User: The target is a tetratricopeptide repeat family protein from Fusobacterium: MLLEEEKNSAVSFNIALCYLKSQKYETVLFYLEKALAEIKRNRSIEISKDNYPELLAFEEENEAYTKPMLYLTPLQFPDLAREQILRLMVDILFILEKKEDMYRVINSLKNKNYKNVKDKIKRS

The starting nanobody, numbered sequentially along its chain, is: QVQLVESGGGLVQAGGSLRLACIASGRTSSIVEMAWFRQAPGKEREFVAAILWLGGVAYYGESVKGRFTISRDNAKNTVYLQMNRLKPEDTAVYFCAADSEYNDGITDPDEYDFWGQGTQVTVSS

In silico complex, binder last:
Amino acid sequence: MLLEEEKNSAVSFNIALCYLKSQKYETVLFYLEKALAEIKRNRSIEISKDNYPELLAFEEENEAYTKPMLYLTPLQFPDLAREQILRLMVDILFILEKKEDMYRVINSLKNKNYKNVKDKIKRS
Amino acid sequence: QVQLVESGGGLVQAGGSLRLACIASGRTSSIVEMAWFRQAPGKEREFVAAILWLGGVAYYGESVKGRFTISRDNAKNTVYLQMNRLKPEDTAVYFCAADSEYNDGITDPDEYDFWGQGTQVTVSS
Repeated sequence: MLLEEEKNSAVSFNIALCYLKSQKYETVLFYLEKALAEIKRNRSIEISKDNYPELLAFEEENEAYTKPMLYLTPLQFPDLAREQILRLMVDILFILEKKEDMYRVINSLKNKNYKNVKDKIKRS
Repeated sequence: QVQLVESGGGLVQAGGSLRLACIASGRTSSIVEMAWFRQAPGKEREFVAAILWLGGVAYYGESVKGRFTISRDNAKNTVYLQMNRLKPEDTAVYFCAADSEYNDGITDPDEYDFWGQGTQVTVSS
């Protein structure tokens, strides 16, 4: 089989980034939402439940959410993968001028203090 | 609080078509996934189809793939199920469901927070 049956959210996210370079924003949105649906919630691998306060503050300010997602990120840190995907969806929906849908995504975020999200709330 | 109301059910001959609609109202800003399930008498609920709200990724149960199409109209907060080439085995109460969180349990009825009352579809031979 040319395609693997097992899905990994990082693959869909990184495909979305390829379409982002081509400014195909509706296709980006499609693959980002697909990436969200592929996050495995009940995994047996070790997952830290502790928040890392300094790491969280760093993530809130940096632009790393627009960089390729590592294959292991959704496996080991599904909450971080989910948040990375949602942050980029906010940007795409803002570009598409879909404010109601943008706020729907913002409501799904567990952390609403990311810089890109706050900036879009101010500009909307 | 989200309310879901199904419509479009009825009696149809085998080989025919029906189009179901599910209208969401209330606090719909939290909805990210909507689905159709069905339940025949004496059977457990069966996954029929689901759609992700923003990008429109669709999923289908094996028994309906190629015959049913799920779609959405975001402006009307409505999801549709176009059912073609209906068979007597499709006879069931069809339920609309909605969820406010993304998850990999799209086919699991326990993962959906909101449910409609159901609409009867009867396919005669």

All structures and binding changes here are computed predictions, not laboratory measurements.

In the binder's CDR3, Glu101 forms a salt bridge with target Arg41, Tyr102 hydrogen-bonds to Glu33 and packs against it and Leu36, and Asn103 grazes Ala37 and Arg41. Can you tell me whether Glu101→Ile, Tyr102→Phe and Asn103→Gln together improve or worsen binding?

Expert: They worsen predicted binding, so the starting sequence remains the working design. The variant has no reliable pose. Removing the charge or the hydroxyl could matter, but the three substitutions cannot be separated.

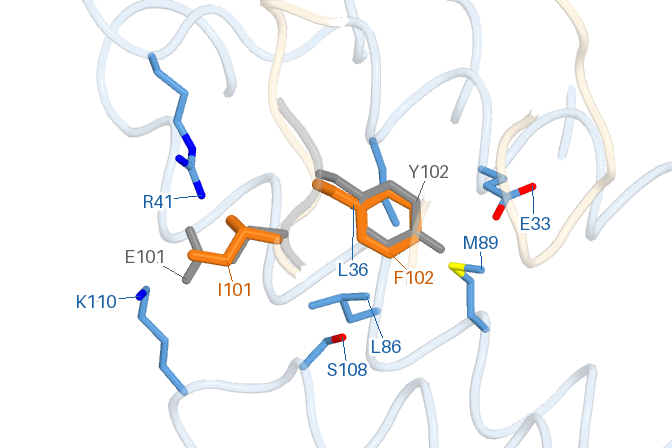
Tyr102→Phe and Glu101→Ile laid onto the earlier pose near target Glu33, Leu36 and Arg41, with old side chains gray, new ones orange and target residues blue. Throughout, dashed lines are the polar contacts of just the one model drawn; only those that persist from model to model count as bonds in the text.

User: Does Asn103→Ser alone, at that light contact with target Ala37 and Arg41, leave binding unchanged?

Expert: Yes, it is predicted to be about the same, and the working design stays. Serine only brushes Ala37, which suggests the asparagine contributes little.

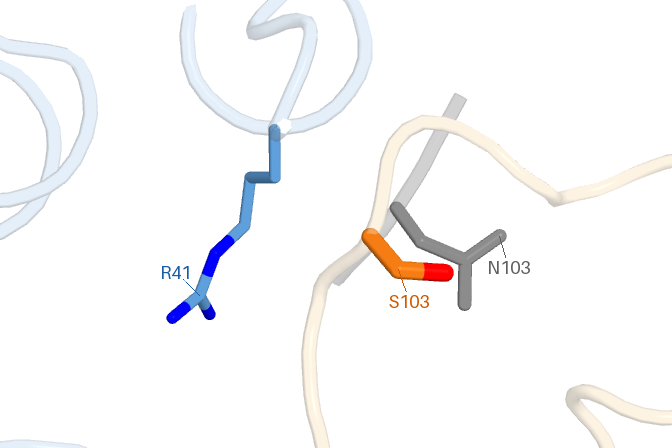
Asn103→Ser beside target Arg41.

User: Binder Ile31 makes a backbone hydrogen bond to target Arg104, Tyr59 skims Ala37, and Asp104 rests against Ile39 and Lys40. Would Ile31→Val, Tyr59→Ala and Asp104→Tyr make the binder better?

Expert: Probably not; predicted binding looks unchanged, and none is kept. Tyr104 lies against target Ile39, Arg41, Pro78 and Arg82 and hydrogen-bonds to Asp79, while binder Val57 gains contact with Glu33. However, Val31 only grazes target Arg104, and Ala59 makes no lasting contact. Gains and losses may cancel.

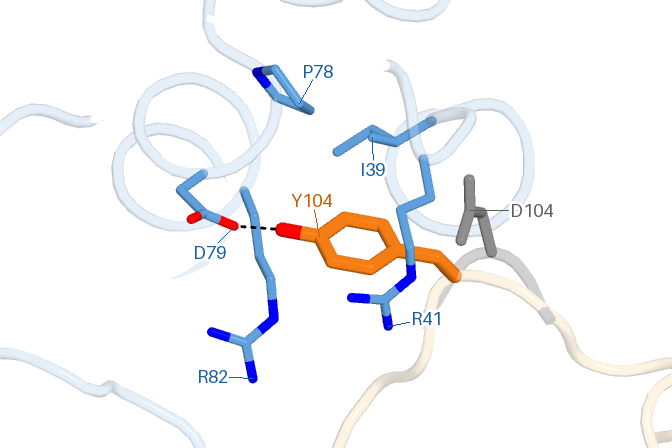
Asp104→Tyr near target Ile39, Arg41, Pro78, Asp79 and Arg82, with the old binder laid onto the new pose.

User: Does Asp104→Ser, replacing just the residue against target Ile39 and Lys40, weaken or strengthen the association?

Expert: It does neither in the prediction, so aspartate stays. Serine has no consistent contact with the target, implying that the aspartate's packing is dispensable in this design.

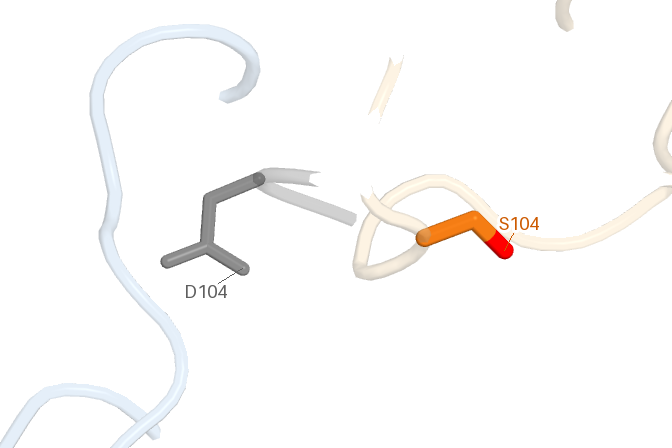
Asp104→Ser, with the old binder laid onto the new pose and no target residue close enough to draw.

User: Binder Tyr102 sits against target Glu33 and Leu36, hydrogen-bonding to the former. Is Tyr102→Asn an upgrade over the working design?

Expert: No, it is a large predicted downgrade and is discarded. No dependable pose emerges. Asparagine can hydrogen-bond, but it lacks tyrosine's reach and broad ring, which this partly hydrophobic patch probably needs.

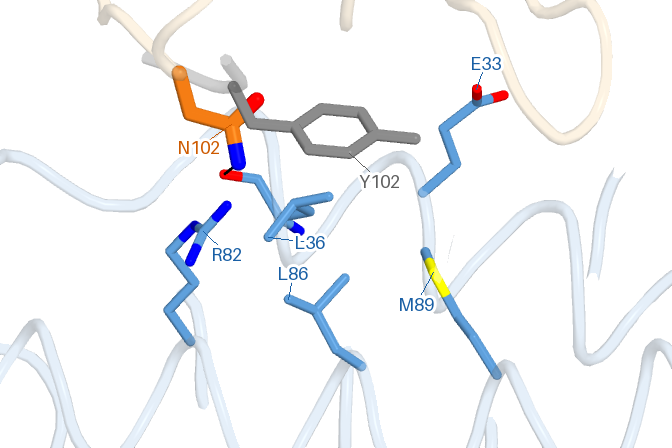
Tyr102→Asn with target Glu33, Leu36, Arg82, Leu86 and Met89.

User: In CDR2, binder Gly55 makes a backbone hydrogen bond to target Glu33. I'd welcome your opinion on whether Gly55→Met pushes affinity up or down.

Expert: Up, by the prediction, and this becomes the working design. Met55 keeps the backbone bond and lays its side chain against target Leu29, Phe30 and Glu33. A flexible, nonpolar chain probably covers helix surface that glycine leaves bare.

Other contacts shift too. Binder Trp53 reaches target Asp101, Leu54 reaches Leu93, and Val57 adds a backbone hydrogen bond to Glu33, while binder Tyr102 loses its bond to Glu33.

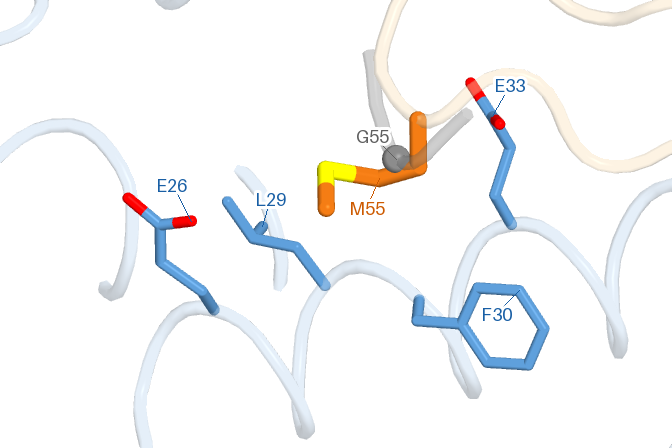
Gly55→Met with target Glu26, Leu29, Phe30 and Glu33.

User: Binder Tyr102 now packs against target Leu36, Leu86 and Ser108, with backbone hydrogen bonds to Arg82 and Ser108. In CDR1, Ser29 makes a backbone bond to target Arg104, which Ser30 just brushes. Do Ser29→Ala, Ser30→Thr and Tyr102→Arg improve or worsen binding?

Expert: They sharply worsen predicted binding and are dropped. With no trustworthy pose, any explanation is tentative. Placing a charge between target leucines is a plausible cause, consistent with the asparagine result, but the CDR1 substitutions may contribute.

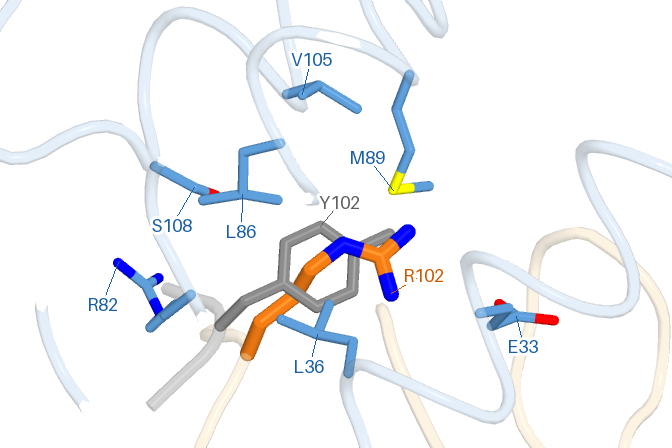
Tyr102→Arg among target Leu36, Arg82, Leu86, Val105 and Ser108.

User: Binder Val57 touches target Phe30, Glu33 and Lys34, with a backbone bond to Glu33. Asp104 now contacts Ile39 and Pro78 and forms a salt bridge with Arg82, close to the like-charged Asp79. Tyr102 sits as just described. Do Val57→His, Tyr102→Trp and Asp104→Arg leave binding unchanged?

Expert: No, predicted binding goes down, and the working design stands. His57 keeps the same neighbors and hydrogen-bonds to the backbone of target Phe30 and Lys34, but loses the Glu33 bond. Trp102 adds contact with target Val105 and loses the Ser108 bond. Binder Arg104 touches only Lys40, and the salt bridge is gone.

Binder Trp53 and Leu54 also lose contact with target Asp101 and Leu29, respectively. Another positive charge may suit this basic region poorly, though no substitution can be singled out.

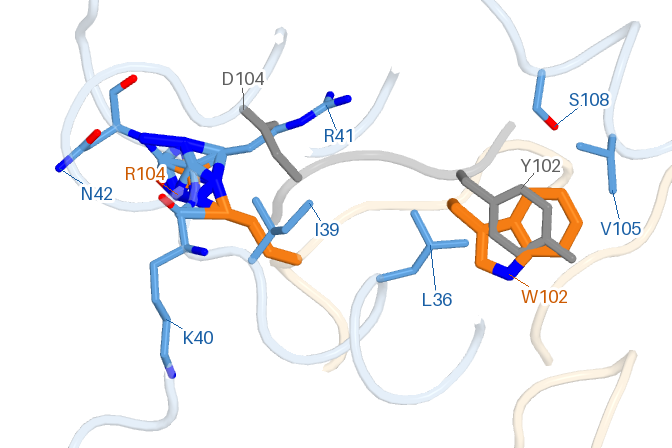
Tyr102→Trp and Asp104→Arg with target Leu36, Ile39, Lys40, Val105 and Ser108.

User: Binder Asn103 now makes only glancing contact with target Arg82. Would Asn103→Gly make the binder better?

Expert: Probably not; the prediction looks unchanged, so asparagine remains. Glycine skims target Leu36, Ile39 and Arg82, while binder Trp53 loses contact with Asp101 and binder Asp104 with Pro78. As with serine, the side chain here seems to matter little.

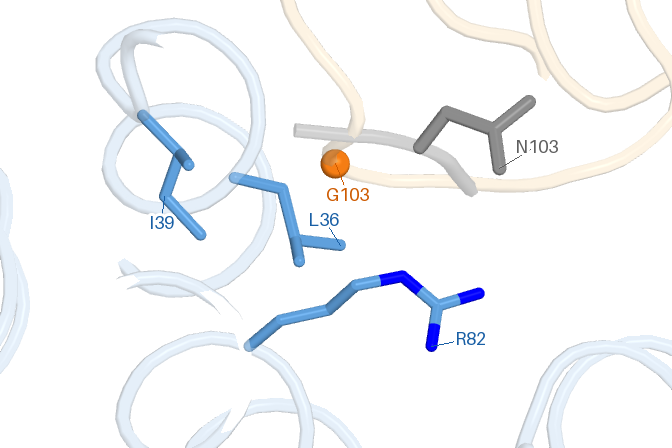
Asn103→Gly with target Leu36, Ile39 and Arg82.

User: Binder Trp53 lies against target Asp101 and Arg104. Leu54 contacts Leu29, Leu93 and Asp101 and makes a backbone bond to Glu33, while binder Glu111 has no stable contact. Do Trp53→Asp, Leu54→His and Glu111→Ser weaken or strengthen the association?

Expert: They greatly weaken it in the prediction and are not kept. No convincing pose remains. Asp53 would replace a large ring with a negative charge near target Asp101, and His54 would put a polar ring beside leucines. Either could hurt, but their effects are not isolated.

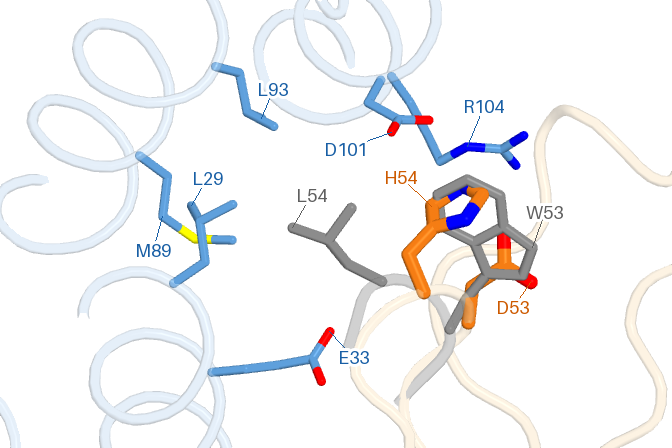
Leu54→His and Trp53→Asp laid onto the earlier pose near target Leu29, Leu93, Asp101 and Arg104.

User: Is Leu54→Ile, at that same site by target Leu29, Leu93 and Asp101, an upgrade over the working design?

Expert: Yes, it is a predicted upgrade and is carried forward alongside Met55. Ile54 retains the Glu33 backbone bond and the contacts with target Leu93 and Asp101, trading Leu29 for Arg104. Elsewhere, binder Trp53 leaves Asp101, Ile106 leaves Ala37, and Tyr102 loses its backbone bond to Ser108. Isoleucine preserves the site's nonpolar character, but these contacts do not clearly explain the gain.

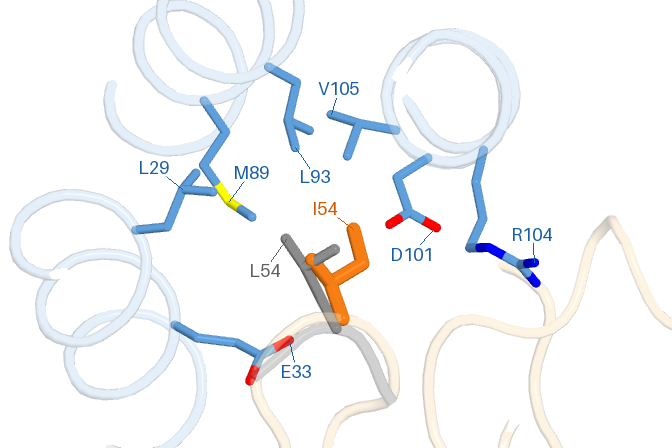
Leu54→Ile with target Leu29, Glu33, Leu93, Asp101 and Arg104.

User: With binder Ile54 bonded to target Glu33 and nestled against Leu93, Asp101 and Arg104, does Ile54→Tyr push affinity up or down?

Expert: Far down, according to the prediction, so isoleucine stays. The variant has no reliable pose. A long, rigid ring with a polar tip probably fits poorly in a space suited to a compact aliphatic side chain.

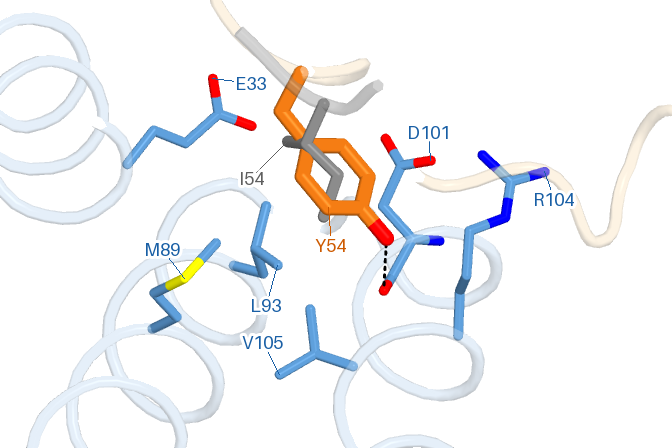
Ile54→Tyr with target Glu33, Met89, Leu93, Asp101 and Arg104.

User: Binder Leu52 rests on target Glu33, Leu36 and Ala37. Can you tell me whether Leu52→Phe improves or worsens binding?

Expert: Neither; it looks neutral in the prediction, and the working design keeps leucine. Phenylalanine touches the same residues, so this surface apparently accepts either hydrophobic side chain.

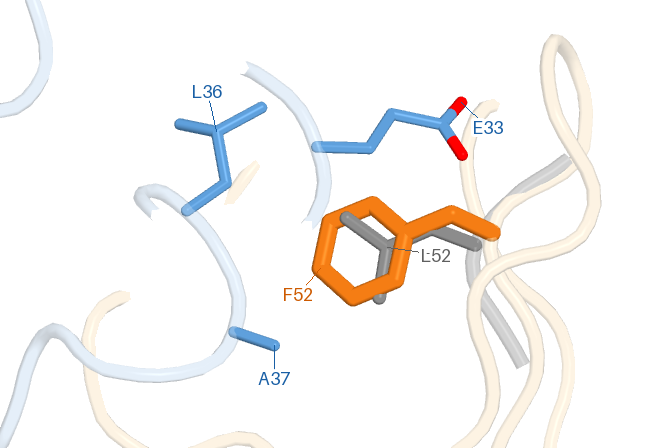
Leu52→Phe with target Glu33, Leu36 and Ala37.

User: Besides that Leu52 contact, binder Glu101 now grazes target Ser108. Asp104 touches Ile39 and Arg41 and pairs with Arg82, still near Asp79. Do Leu52→Phe, Glu101→Asn and Asp104→Val together leave binding unchanged?

Expert: No, predicted binding goes up, and all three enter the working design. Phe52 keeps the same partners, and Asn101 makes a backbone hydrogen bond to target Arg82. Val104 packs against Ile39, Arg41 and Arg82, giving up the salt bridge but also the like-charge approach to Asp79. Binder Tyr102 gains contact with target Val105 and Ile106 regains Ala37, while Val32 leaves Arg104.

Since Phe52 alone is neutral, the CDR3 pair probably matters, perhaps through less repulsion and better nonpolar packing. Neither can be credited individually.

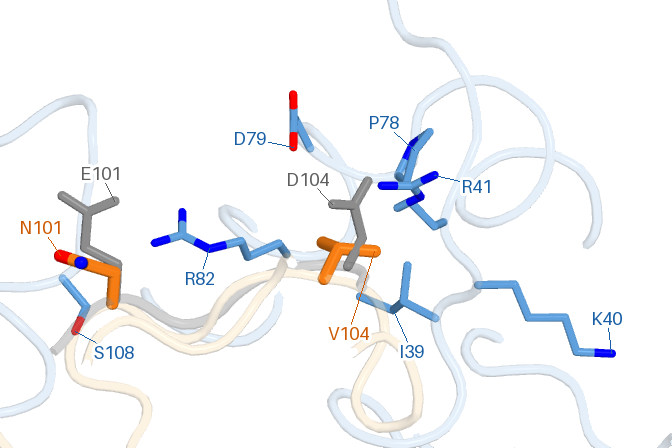
Asp104→Val and Glu101→Asn with target Ile39, Arg41, Asp79, Arg82 and Ser108.

User: Binder Ile54 now contacts target Leu93 and Asp101 and retains its Glu33 backbone bond. Would Ile54→Leu make the binder better?

Expert: Probably not; predicted binding looks unchanged, so Ile54 stays. Leucine keeps those contacts and recovers target Leu29. Binder Val32 regains target Arg104 and Gly105 forms a backbone-to-backbone bond with Ile39, but Thr28 and Ile31 lose their backbone bonds to Arg104. Isoleucine's earlier advantage therefore seems to depend on the surrounding sequence.

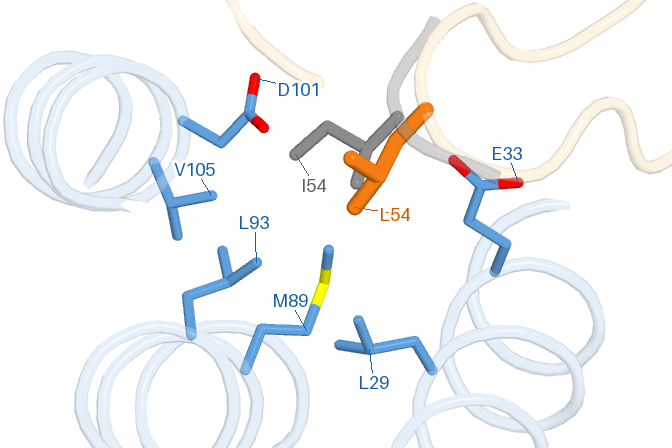
Ile54→Leu with target Leu29, Glu33, Leu93 and Asp101.

User: Which design is best overall, and what does this target want from a binder?

Expert: The best carries Leu52→Phe, Leu54→Ile, Gly55→Met, Glu101→Asn and Asp104→Val. It has a confidently modelled interface and far better predicted binding than the start.

Its sequence is: QVQLVESGGGLVQAGGSLRLACIASGRTSSIVEMAWFRQAPGKEREFVAAIFWIMGVAYYGESVKGRFTISRDNAKNTVYLQMNRLKPEDTAVYFCAADSNYNVGITDPDEYDFWGQGTQVTVSS

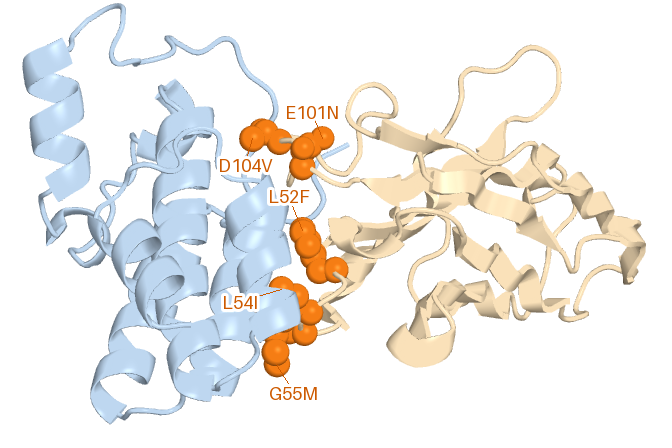
The whole final complex, with the target pale blue, the binder pale orange and side chains that differ from the start as orange spheres.

The predictions favor a CDR2 whose backbone, at binder positions 54 through 57, hydrogen-bonds to target Glu33 while nonpolar side chains cover the surrounding helices. That means methionine at 55 against target Leu29 and Phe30, isoleucine or leucine at 54 against Leu93, and leucine or phenylalanine at 52 over Leu36 and Ala37. Trp53 and the CDR1 backbone engage target Arg104.

In CDR3, they favor tyrosine at 102, against target Leu36, Leu86 and Val105. Asn101 and Val104 do well in combination near target Arg82, binder Asp108 and Glu111 form salt bridges with target Arg41, and position 103 tolerates small residues.

The clearest things to avoid are asparagine at binder position 102 and tyrosine at 54, each a large predicted loss alone. Phenylalanine, tryptophan or arginine at 102, aspartate at 53, histidine at 54 or 57, isoleucine at 101 and arginine at 104 appear only in unfavorable combinations, so the case against each is less certain.